The target is a DUF4397 domain-containing protein from Halogranum.

Target sequence: MPETTQIRIGHCCPDTAGVDVYLDDDRAFDNVTFGNVSEYASLQPGTYDVAITPNGEERSAALVDETLTLERGEDYTVLATGFSDDIQPLVLTDENGTVPQGKCHARFVHCSPDAQKVDVRTTDGQTLFENVGFRKTSNYEPVDAGTYDLEVCWAGTDNVVVELPNCEFNGGETCTVFGVDTAKSLGAIVTRDAGSPAAKGAGKRGRAY

Starting minibinder sequence: MTDEEFAKELVERIKNSLYQNRYVNEALKGMSGKEQQELFRAYFEARMEYDEENGPSKSYVKYDGEEPEQ

Predicted starting complex, target first:
Amino acid sequence: MPETTQIRIGHCCPDTAGVDVYLDDDRAFDNVTFGNVSEYASLQPGTYDVAITPNGEERSAALVDETLTLERGEDYTVLATGFSDDIQPLVLTDENGTVPQGKCHARFVHCSPDAQKVDVRTTDGQTLFENVGFRKTSNYEPVDAGTYDLEVCWAGTDNVVVELPNCEFNGGETCTVFGVDTAKSLGAIVTRDAGSPAAKGAGKRGRAY
Amino acid sequence: MTDEEFAKELVERIKNSLYQNRYVNEALKGMSGKEQQELFRAYFEARMEYDEENGPSKSYVKYDGEEPEQ
Repeated sequence: MPETTQIRIGHCCPDTAGVDVYLDDDRAFDNVTFGNVSEYASLQPGTYDVAITPNGEERSAALVDETLTLERGEDYTVLATGFSDDIQPLVLTDENGTVPQGKCHARFVHCSPDAQKVDVRTTDGQTLFENVGFRKTSNYEPVDAGTYDLEVCWAGTDNVVVELPNCEFNGGETCTVFGVDTAKSLGAIVTRDAGSPAAKGAGKRGRAY
Repeated sequence: MTDEEFAKELVERIKNSLYQNRYVNEALKGMSGKEQQELFRAYFEARMEYDEENGPSKSYVKYDGEEPEQ
């Protein structure tokens, strides 16, 4: 059983400047800006007081102040979500198990604060994720490895809201597609998650604190 | 210059905020956190107005670690 846990921060608040994230009294993440997901930080398992502040401000200026328990051997993505007048954290547990060769385990997270629920499909009509609403995540789904042009549709319709070109779902990896920004300017961030070889294999040396 | 005027000027120079946020963030460097939030909010509002007048912004996929071209 691993002795540690990992956490990373994503900034999905389209009207908010950079933020810092404190874990207890330590500024663990500095100036995470909109549209970016940080690298994983390795921590001891335990319960942390998590505060998200405007960049450069003290913990007392927190926009979000929540308690989070990090379990041994689990990996987490914590997102700042919403518009600046209603910022809330969204805590995700990241799949970190072995992925079969030729497959990617992919999930979709809806981080667009003014968008309706969506379906996500390939351009050849394969539905990958269904009925995902703001501040919700799909399950991880096995997807054949490859590069896909994806369509985001209003849920239950053929009404394509946006096309997401060249989404890479790499074999042997876990990944997340975050739908971000406003409904009118919908975009995506694609990350490789903790189950990816880059996060597990040669990189373990840099993960311990 | 008002925050609104500043923000509209940034929007005219930056049309795809998802990939271009680095330019906004660079312009905010050295300001207090409160000032950064106020100006970024003004920038966001100007972008919404720009998109209303000019139609939907083109959306992009940002990959982990990728920097947009300028």

None of these binders has been made or tested, so every structure and outcome is a prediction.

Step 1 changes the binder's asparagine 25 to histidine and glutamine 36 to arginine, and predicted affinity decreases sharply. In helix 2, His25 gives up asparagine's packing against target Thr33. In helix 3, Arg36 keeps the hydrogen bond to target Asn55, but nearby Gly33 loses its backbone bond to target Glu57. The starting design remains the template, the best so far, on which the next swaps are made.

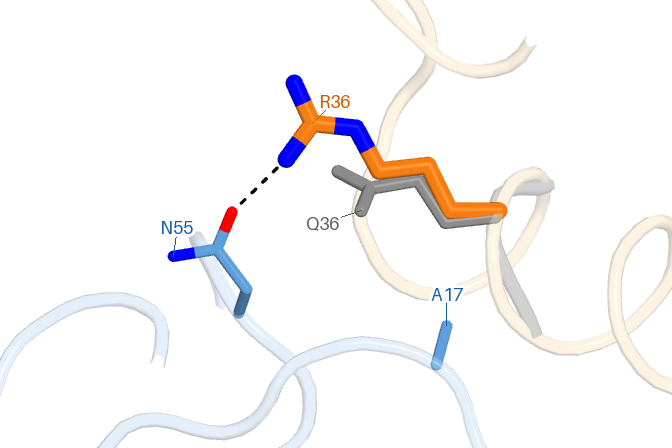
Glutamine 36 to arginine, with the old side chain gray, the new one orange, and target Ala17 and Asn55 blue. Only one of the repeated predictions is pictured each time, with dashes for its possible hydrogen bonds; the description keeps to bonds found in a majority of the models.

Step 2 swaps asparagine 21 to arginine and aspartate 51 to glutamine, and comes out far ahead in the prediction. Arg21 still rests on target Phe34, but trades a hydrogen bond to that residue's backbone for one to Pro14 and a salt bridge with Asp181. Gln51, in helix 3, keeps the bond to target Ser185 and adds packing and a backbone hydrogen bond at Lys184. Longer reach may help at both sites. Both swaps enter the template.

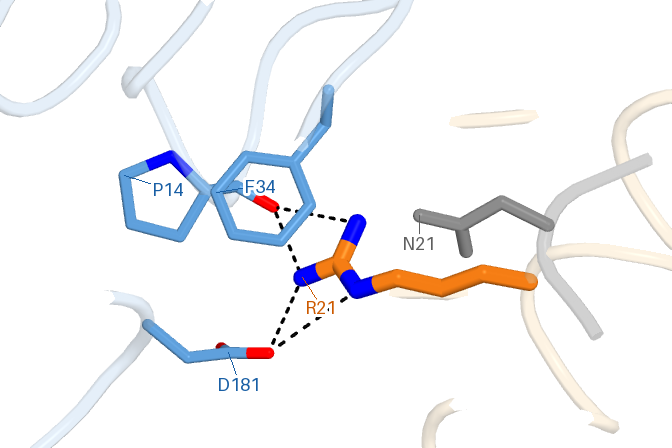
Asparagine 21 to arginine, with target Pro14, Phe34 and Asp181.

Step 3, tyrosine 43 to tryptophan with lysine 62 to tyrosine, is disfavored by the calculation. Neither residue at 43 makes lasting contact with the target. In the binder's strand, Tyr62 preserves backbone pairing with target Ala188 and Val190 but lacks lysine's hydrogen bond to Asn36, a possible cost.

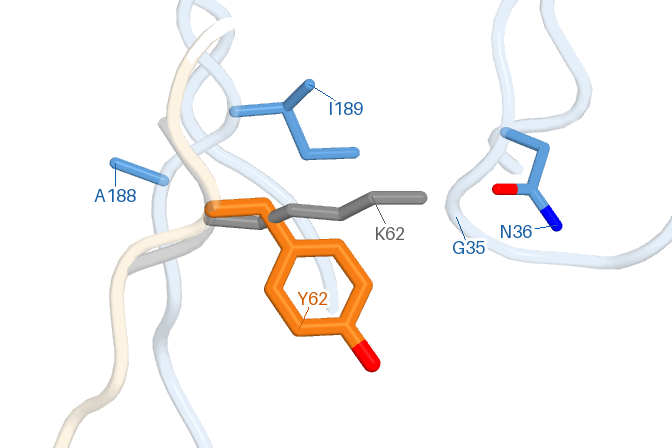
Lysine 62 to tyrosine, with target Gly35, Asn36, Ala188 and Ile189.

With valine 11 to leucine and phenylalanine 40 to tryptophan in step 4, the modelled interface improves. Position 11, in helix 1, stays off the target. Trp40, in helix 3, covers target Asp15, Thr16 and Ala17 as phenylalanine did, while also reaching Phe34 and hydrogen-bonding to the Pro14 backbone. The larger ring and its NH plausibly outweigh the loss of the salt bridge from binder Arg21. Both swaps are carried forward.

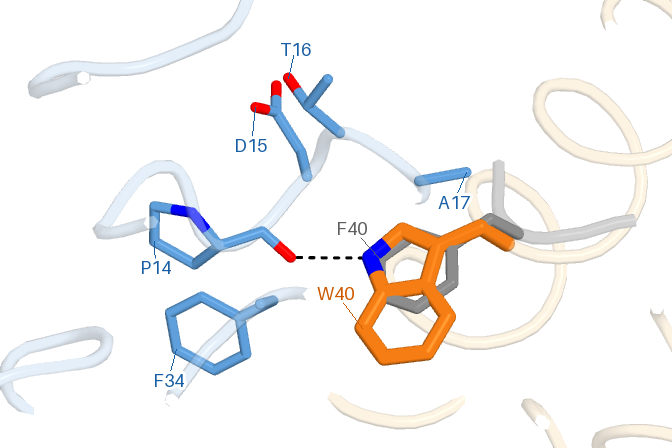
Phenylalanine 40 to tryptophan, with target Pro14 through Ala17 and Phe34.

Step 5 takes tryptophan 40 to phenylalanine and glutamine 51 to asparagine, and predicted affinity falls. Phe40 loses target Pro14 and Phe34, while the shorter Asn51 holds target Ser185 but misses the Lys184 backbone. Either lost hydrogen bond could matter, and the template stands.

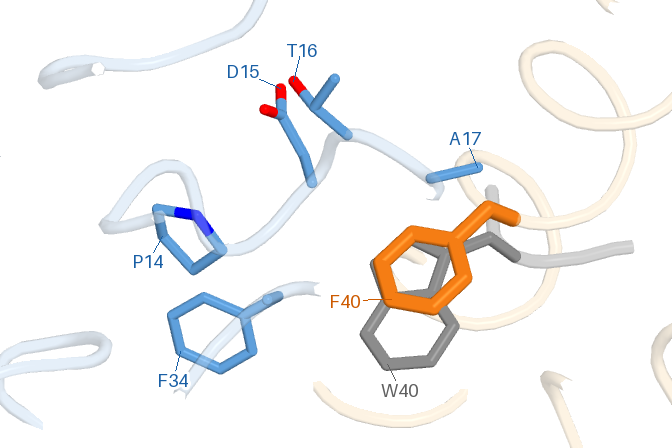
Tryptophan 40 to phenylalanine, with target Pro14 through Ala17 and Phe34.

Step 6 combines glutamine 36 to tyrosine, glutamine 37 to methionine, tyrosine 63 to phenylalanine and aspartate 64 to glutamate. The modelled interface deteriorates greatly. Tyr36 finds new packing, but the hydrogen bonds from these first three positions to target Asn55, Ala17 and Pro165 disappear. Glu64 forfeits a salt bridge with target Arg192 and sits near target Glu39, where like charges may repel.

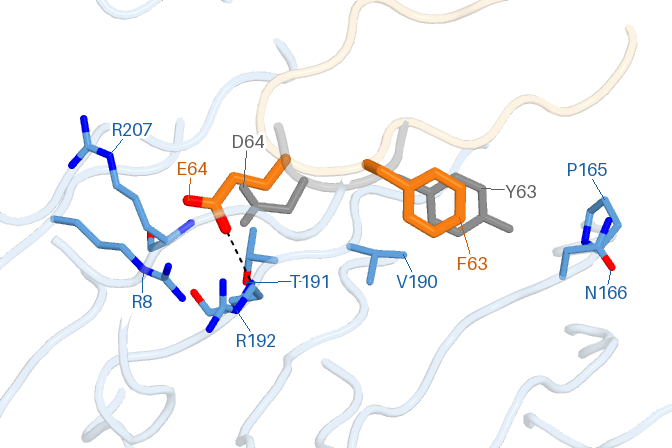
Aspartate 64 to glutamate and tyrosine 63 to phenylalanine, with target residues including Pro165, Val190 and Arg192.

In step 7, arginine 21 to glutamate, glutamine 36 to asparagine, arginine 47 to alanine and serine 59 to valine leave the design far behind in the prediction. The binder cannot be placed reliably, so its new contacts are unknown. Arg47 had paired with target Asp181, and removing it while making position 21 acidic may suit that negative charge poorly.

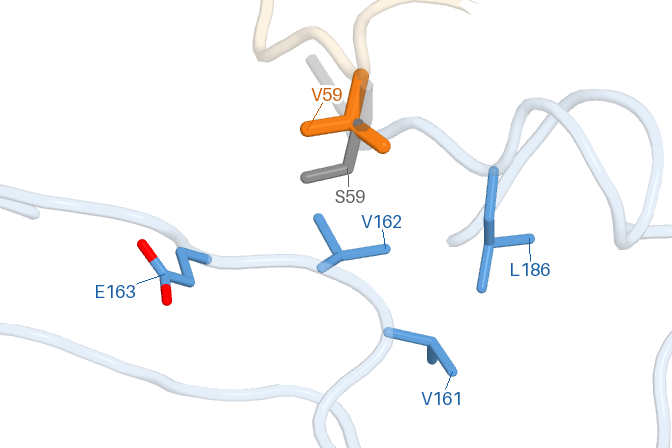
Serine 59 to valine, with target Val161, Val162, Glu163 and Leu186.

Step 8 changes tryptophan 40 to leucine and lysine 62 to methionine, which the calculation strongly disfavors. Leu40 retains only target Thr16 and Ala17, apparently too small to span the patch. Met62 maintains the strand pairing and leans on target Gly35, but loses the hydrogen bond to Asn36.

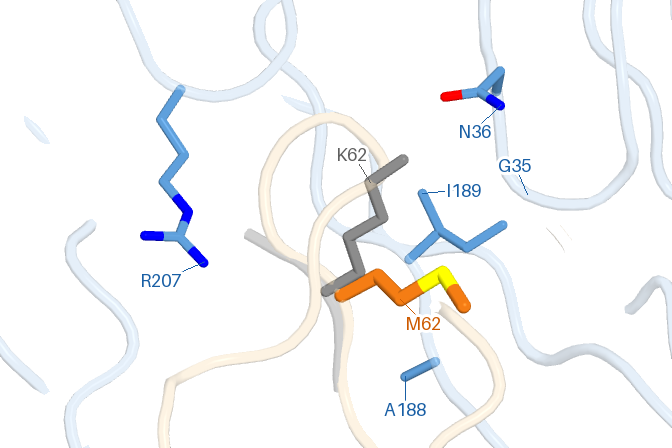
Lysine 62 to methionine, with target residues including Gly35, Asn36 and Ala188.

Step 9 brings asparagine 25 to leucine, glycine 33 to valine, valine 61 to glycine and lysine 62 to glutamate, and predicted affinity drops steeply. No dependable binding arrangement emerges. Val61 had packed against target Leu164 and Ala188, and a flexible glycine might undermine the strand, though any of the swaps could contribute.

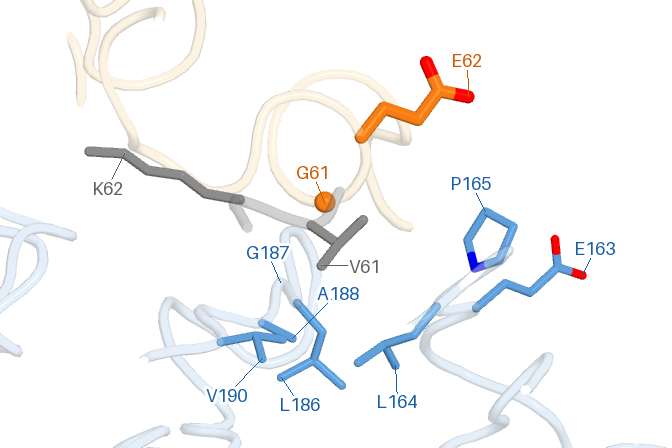
Lysine 62 to glutamate and valine 61 to glycine, laid onto the earlier design's pose beside target residues including Leu164, Ala188 and Val190.

Step 10 makes aspartate 3 to asparagine, arginine 47 to lysine, lysine 62 to tyrosine and aspartate 64 to proline, and is favored by the calculation. Position 3 lies away from the interface, and Lys47 gives up the salt bridge to target Asp181. Tyr62 now hydrogen-bonds to target Asn36 and packs against Tyr209, neither of which it did in step 3, so its value seems to depend on context. Pro64, in the following loop, exchanges polar bonds to target Val190 and Arg192 for packing on Ile189, while keeping Thr191. Its rigid ring may help position Tyr62. All four swaps join the template.

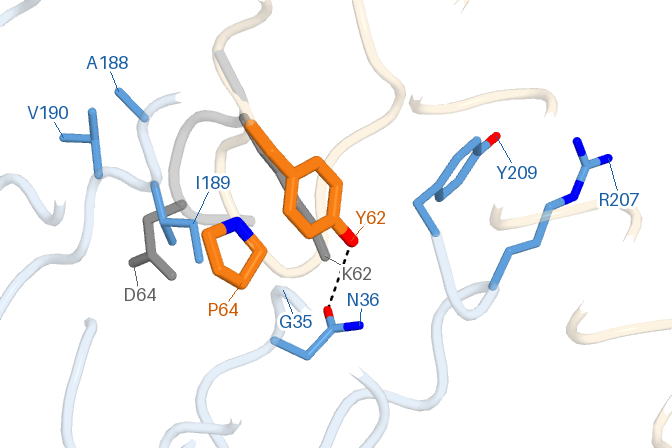
Lysine 62 to tyrosine and aspartate 64 to proline, with target residues including Asn36, Ile189 and Tyr209.

Step 11 swaps glutamine 36 to lysine, phenylalanine 44 to methionine, tyrosine 63 to glutamate and proline 68 to lysine, and the modelled interface deteriorates badly. Met44, in helix 3, keeps target Pro14 and Asp15 but loses Phe83 and Thr182, suggesting that this site wants a broad ring. Lys36, Glu63 and Lys68 largely let go of target Asn55, Val190 and Tyr209, respectively.

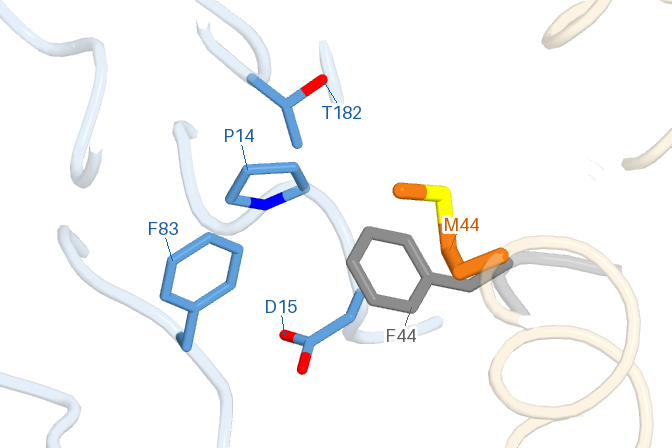
Phenylalanine 44 to methionine, with target Pro14, Asp15, Phe83 and Thr182.

Glutamine 51 to threonine and proline 64 to methionine put step 12 far behind in the prediction. Thr51 still touches target Lys184 but no longer hydrogen-bonds to it or Ser185, again pointing to glutamine's length. Met64 packs more widely and restores the backbone bond to target Val190, yet binder Tyr62 loses its bond to target Asn36.

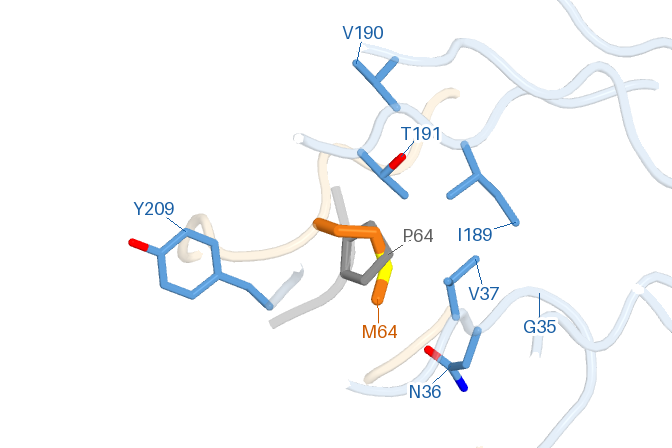
Proline 64 to methionine, with target residues including Val37, Ile189, Val190 and Thr191.

Step 13 introduces arginine 22 to proline, leucine 28 to arginine, glutamine 36 to serine and glutamine 37 to methionine, with a large decrease in predicted affinity. Pro22 abandons target Arg207 and Tyr209 and may distort helix 2, while Arg28 only grazes the surface. Ser36 loses target Asn55, and Met37 replaces a hydrogen bond to the target's Ala17 backbone with packing.

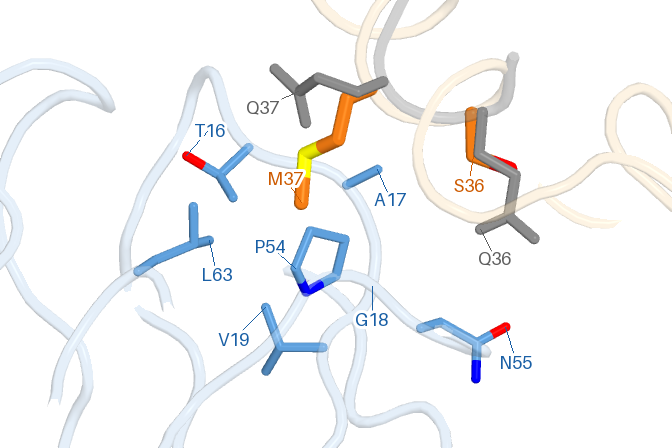
Glutamine 37 to methionine and glutamine 36 to serine, with target residues including Ala17, Pro54 and Asn55.

For step 14, leucine 18 to phenylalanine and arginine 22 to glutamate, the design comes out behind in the prediction. Phe18 gains packing on target Ala208. Glu22 removes a like-charge encounter with target Arg207 but forms no salt bridge, and loses arginine's packing there and its hold on Tyr209. Those contacts may be worth more than the repulsion costs.

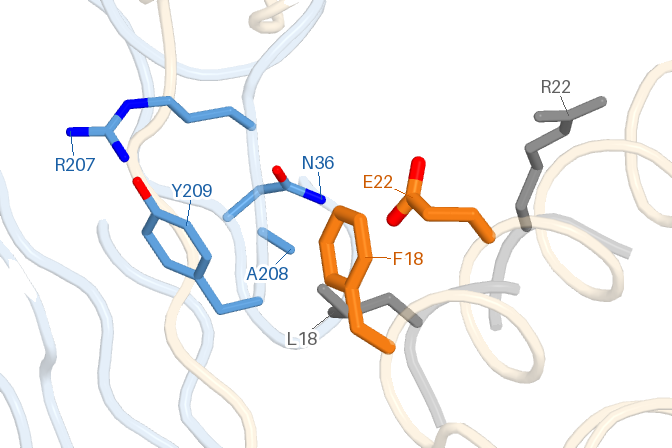
Arginine 22 to glutamate and leucine 18 to phenylalanine, with target Asn36, Arg207, Ala208 and Tyr209.

Step 15 changes tyrosine 60 to histidine, tyrosine 63 to aspartate, glutamate 67 to isoleucine and proline 68 to serine. The calculation heavily disfavors it. Tyr60 had bonded to target Asp181 and lain across Leu186 and Gly187, whereas His60 keeps only backbone pairing with Ala188. Asp63 and Ser68 disengage, and Ile67 trades target Arg207 and Tyr209 for Val37. The binder shifts and its strand partly unpairs, perhaps for want of aromatic anchors.

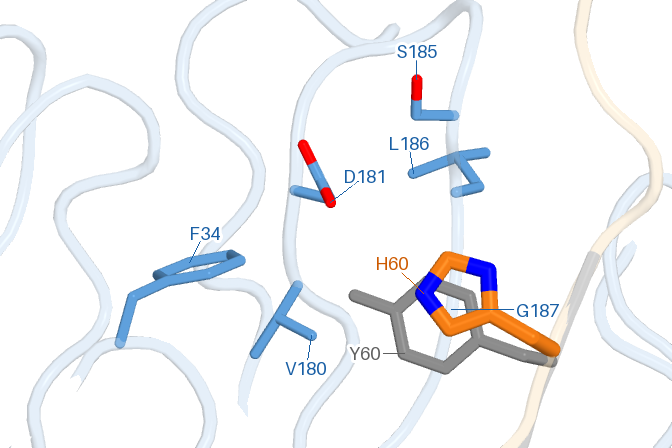
Tyrosine 60 to histidine, with target residues including Asp181, Leu186 and Gly187.

With proline 56 to aspartate and serine 59 to tyrosine in step 16, predicted affinity decreases greatly. In the loop before the strand, Asp56 packs against target Lys184 as proline did, without forming a salt bridge. Tyr59 merely brushes target Val162, where serine fitted. The binder moves, and its Tyr60 loses target Asp181, suggesting that this loop helps seat the strand.

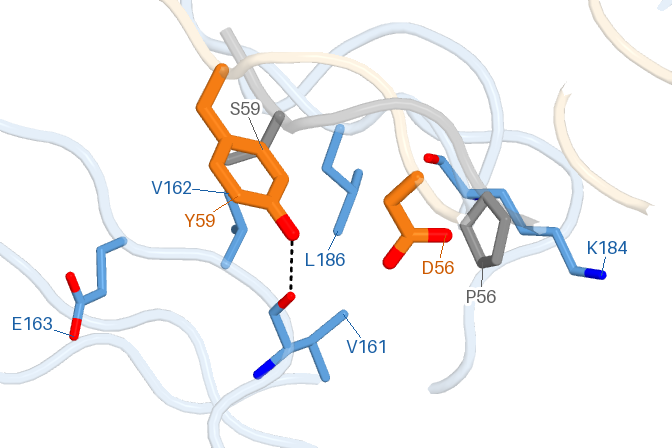
Serine 59 to tyrosine and proline 56 to aspartate, with target residues including Val162, Lys184 and Leu186.

Step 17, glutamate 52 to aspartate with proline 64 to arginine, makes the modelled interface much worse. Yet Asp52 gains a salt bridge with target Lys184, and Arg64 one with Glu168. Against this, Arg64 approaches target Arg192 and loses proline's packing, and binder Tyr62 releases target Asn36, as in step 12. These contacts only partly explain so large a decline.

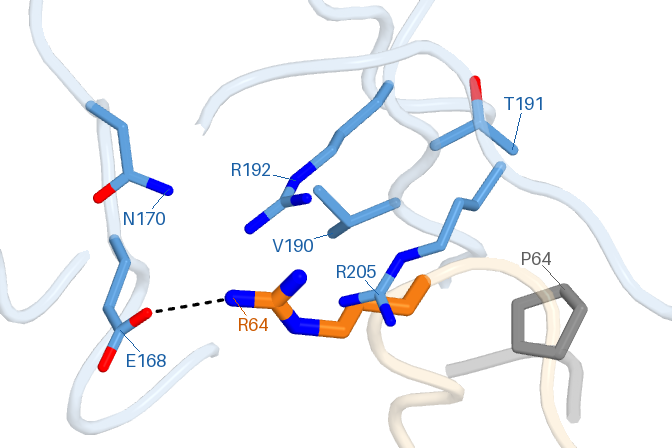
Proline 64 to arginine, with the old binder laid onto the new pose beside target residues including Glu168, Val190 and Arg192.

Step 18 swaps asparagine 25 to glutamine, glycine 33 to proline, tryptophan 40 to glycine and serine 57 to phenylalanine, and falls far behind in the prediction. Gln25 retains target Thr33 and Pro33 packs against target Glu57, but Phe57 loses serine's backbone bond to target Lys184. Gly40 vacates tryptophan's entire patch, probably a major cost.

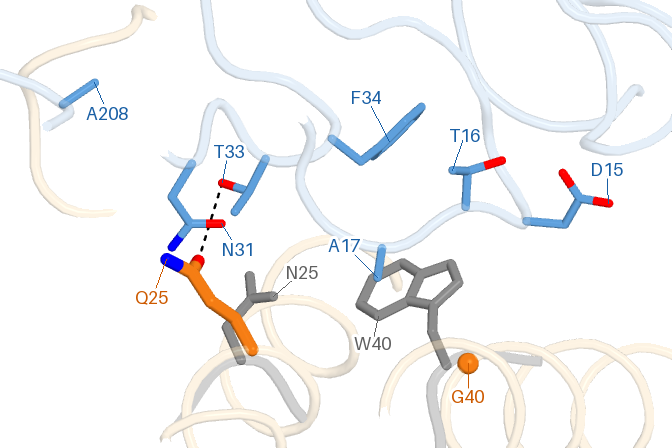
Tryptophan 40 to glycine and asparagine 25 to glutamine, with target residues including Asp15, Ala17, Thr33 and Phe34.

The best design is the template from step 10, which carries the swaps of steps 2, 4 and 10 and comes out far ahead of the start in the prediction.

Final sequence: MTNEEFAKELLERIKNSLYQRRYVNEALKGMSGKEQQELWRAYFEAKMEYQEENGPSKSYVYYPGEEPEQ

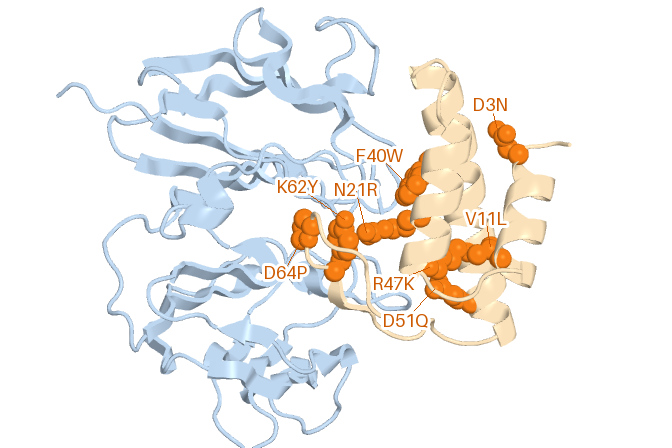
The final complex, with the target pale blue, the binder pale orange, and side chains that differ from the start as orange spheres.

Since swaps always came in groups, the preferences at single positions are inferences. On helix 3, the predictions favor large aromatics: Trp40 over the target's Pro14 to Ala17 loop and Phe34, and Phe44 beside target Phe83 and Thr182. They also favor glutamines at binder positions 36, 37 and 51, reaching target Asn55, Ala17, and Lys184 with Ser185. On helix 2, Arg21 and Arg22 offer long side chains that pack and hydrogen-bond around target Tyr209, with Arg21 also resting on Phe34.

The other main anchor is the binder's strand, paired with target Leu186, Ala188 and Val190. Here the predictions favor Tyr60 against target Asp181, Val61 against Leu164, Tyr62 against Asn36 and Tyr209, and Tyr63 against Val190, followed by Pro64. They argue against smaller side chains at binder positions 40, 44, 51 and 60, acidic ones at 21, 22 and 63, bulk in the loop before the strand, and salt bridges gained at the expense of existing packing and hydrogen bonds.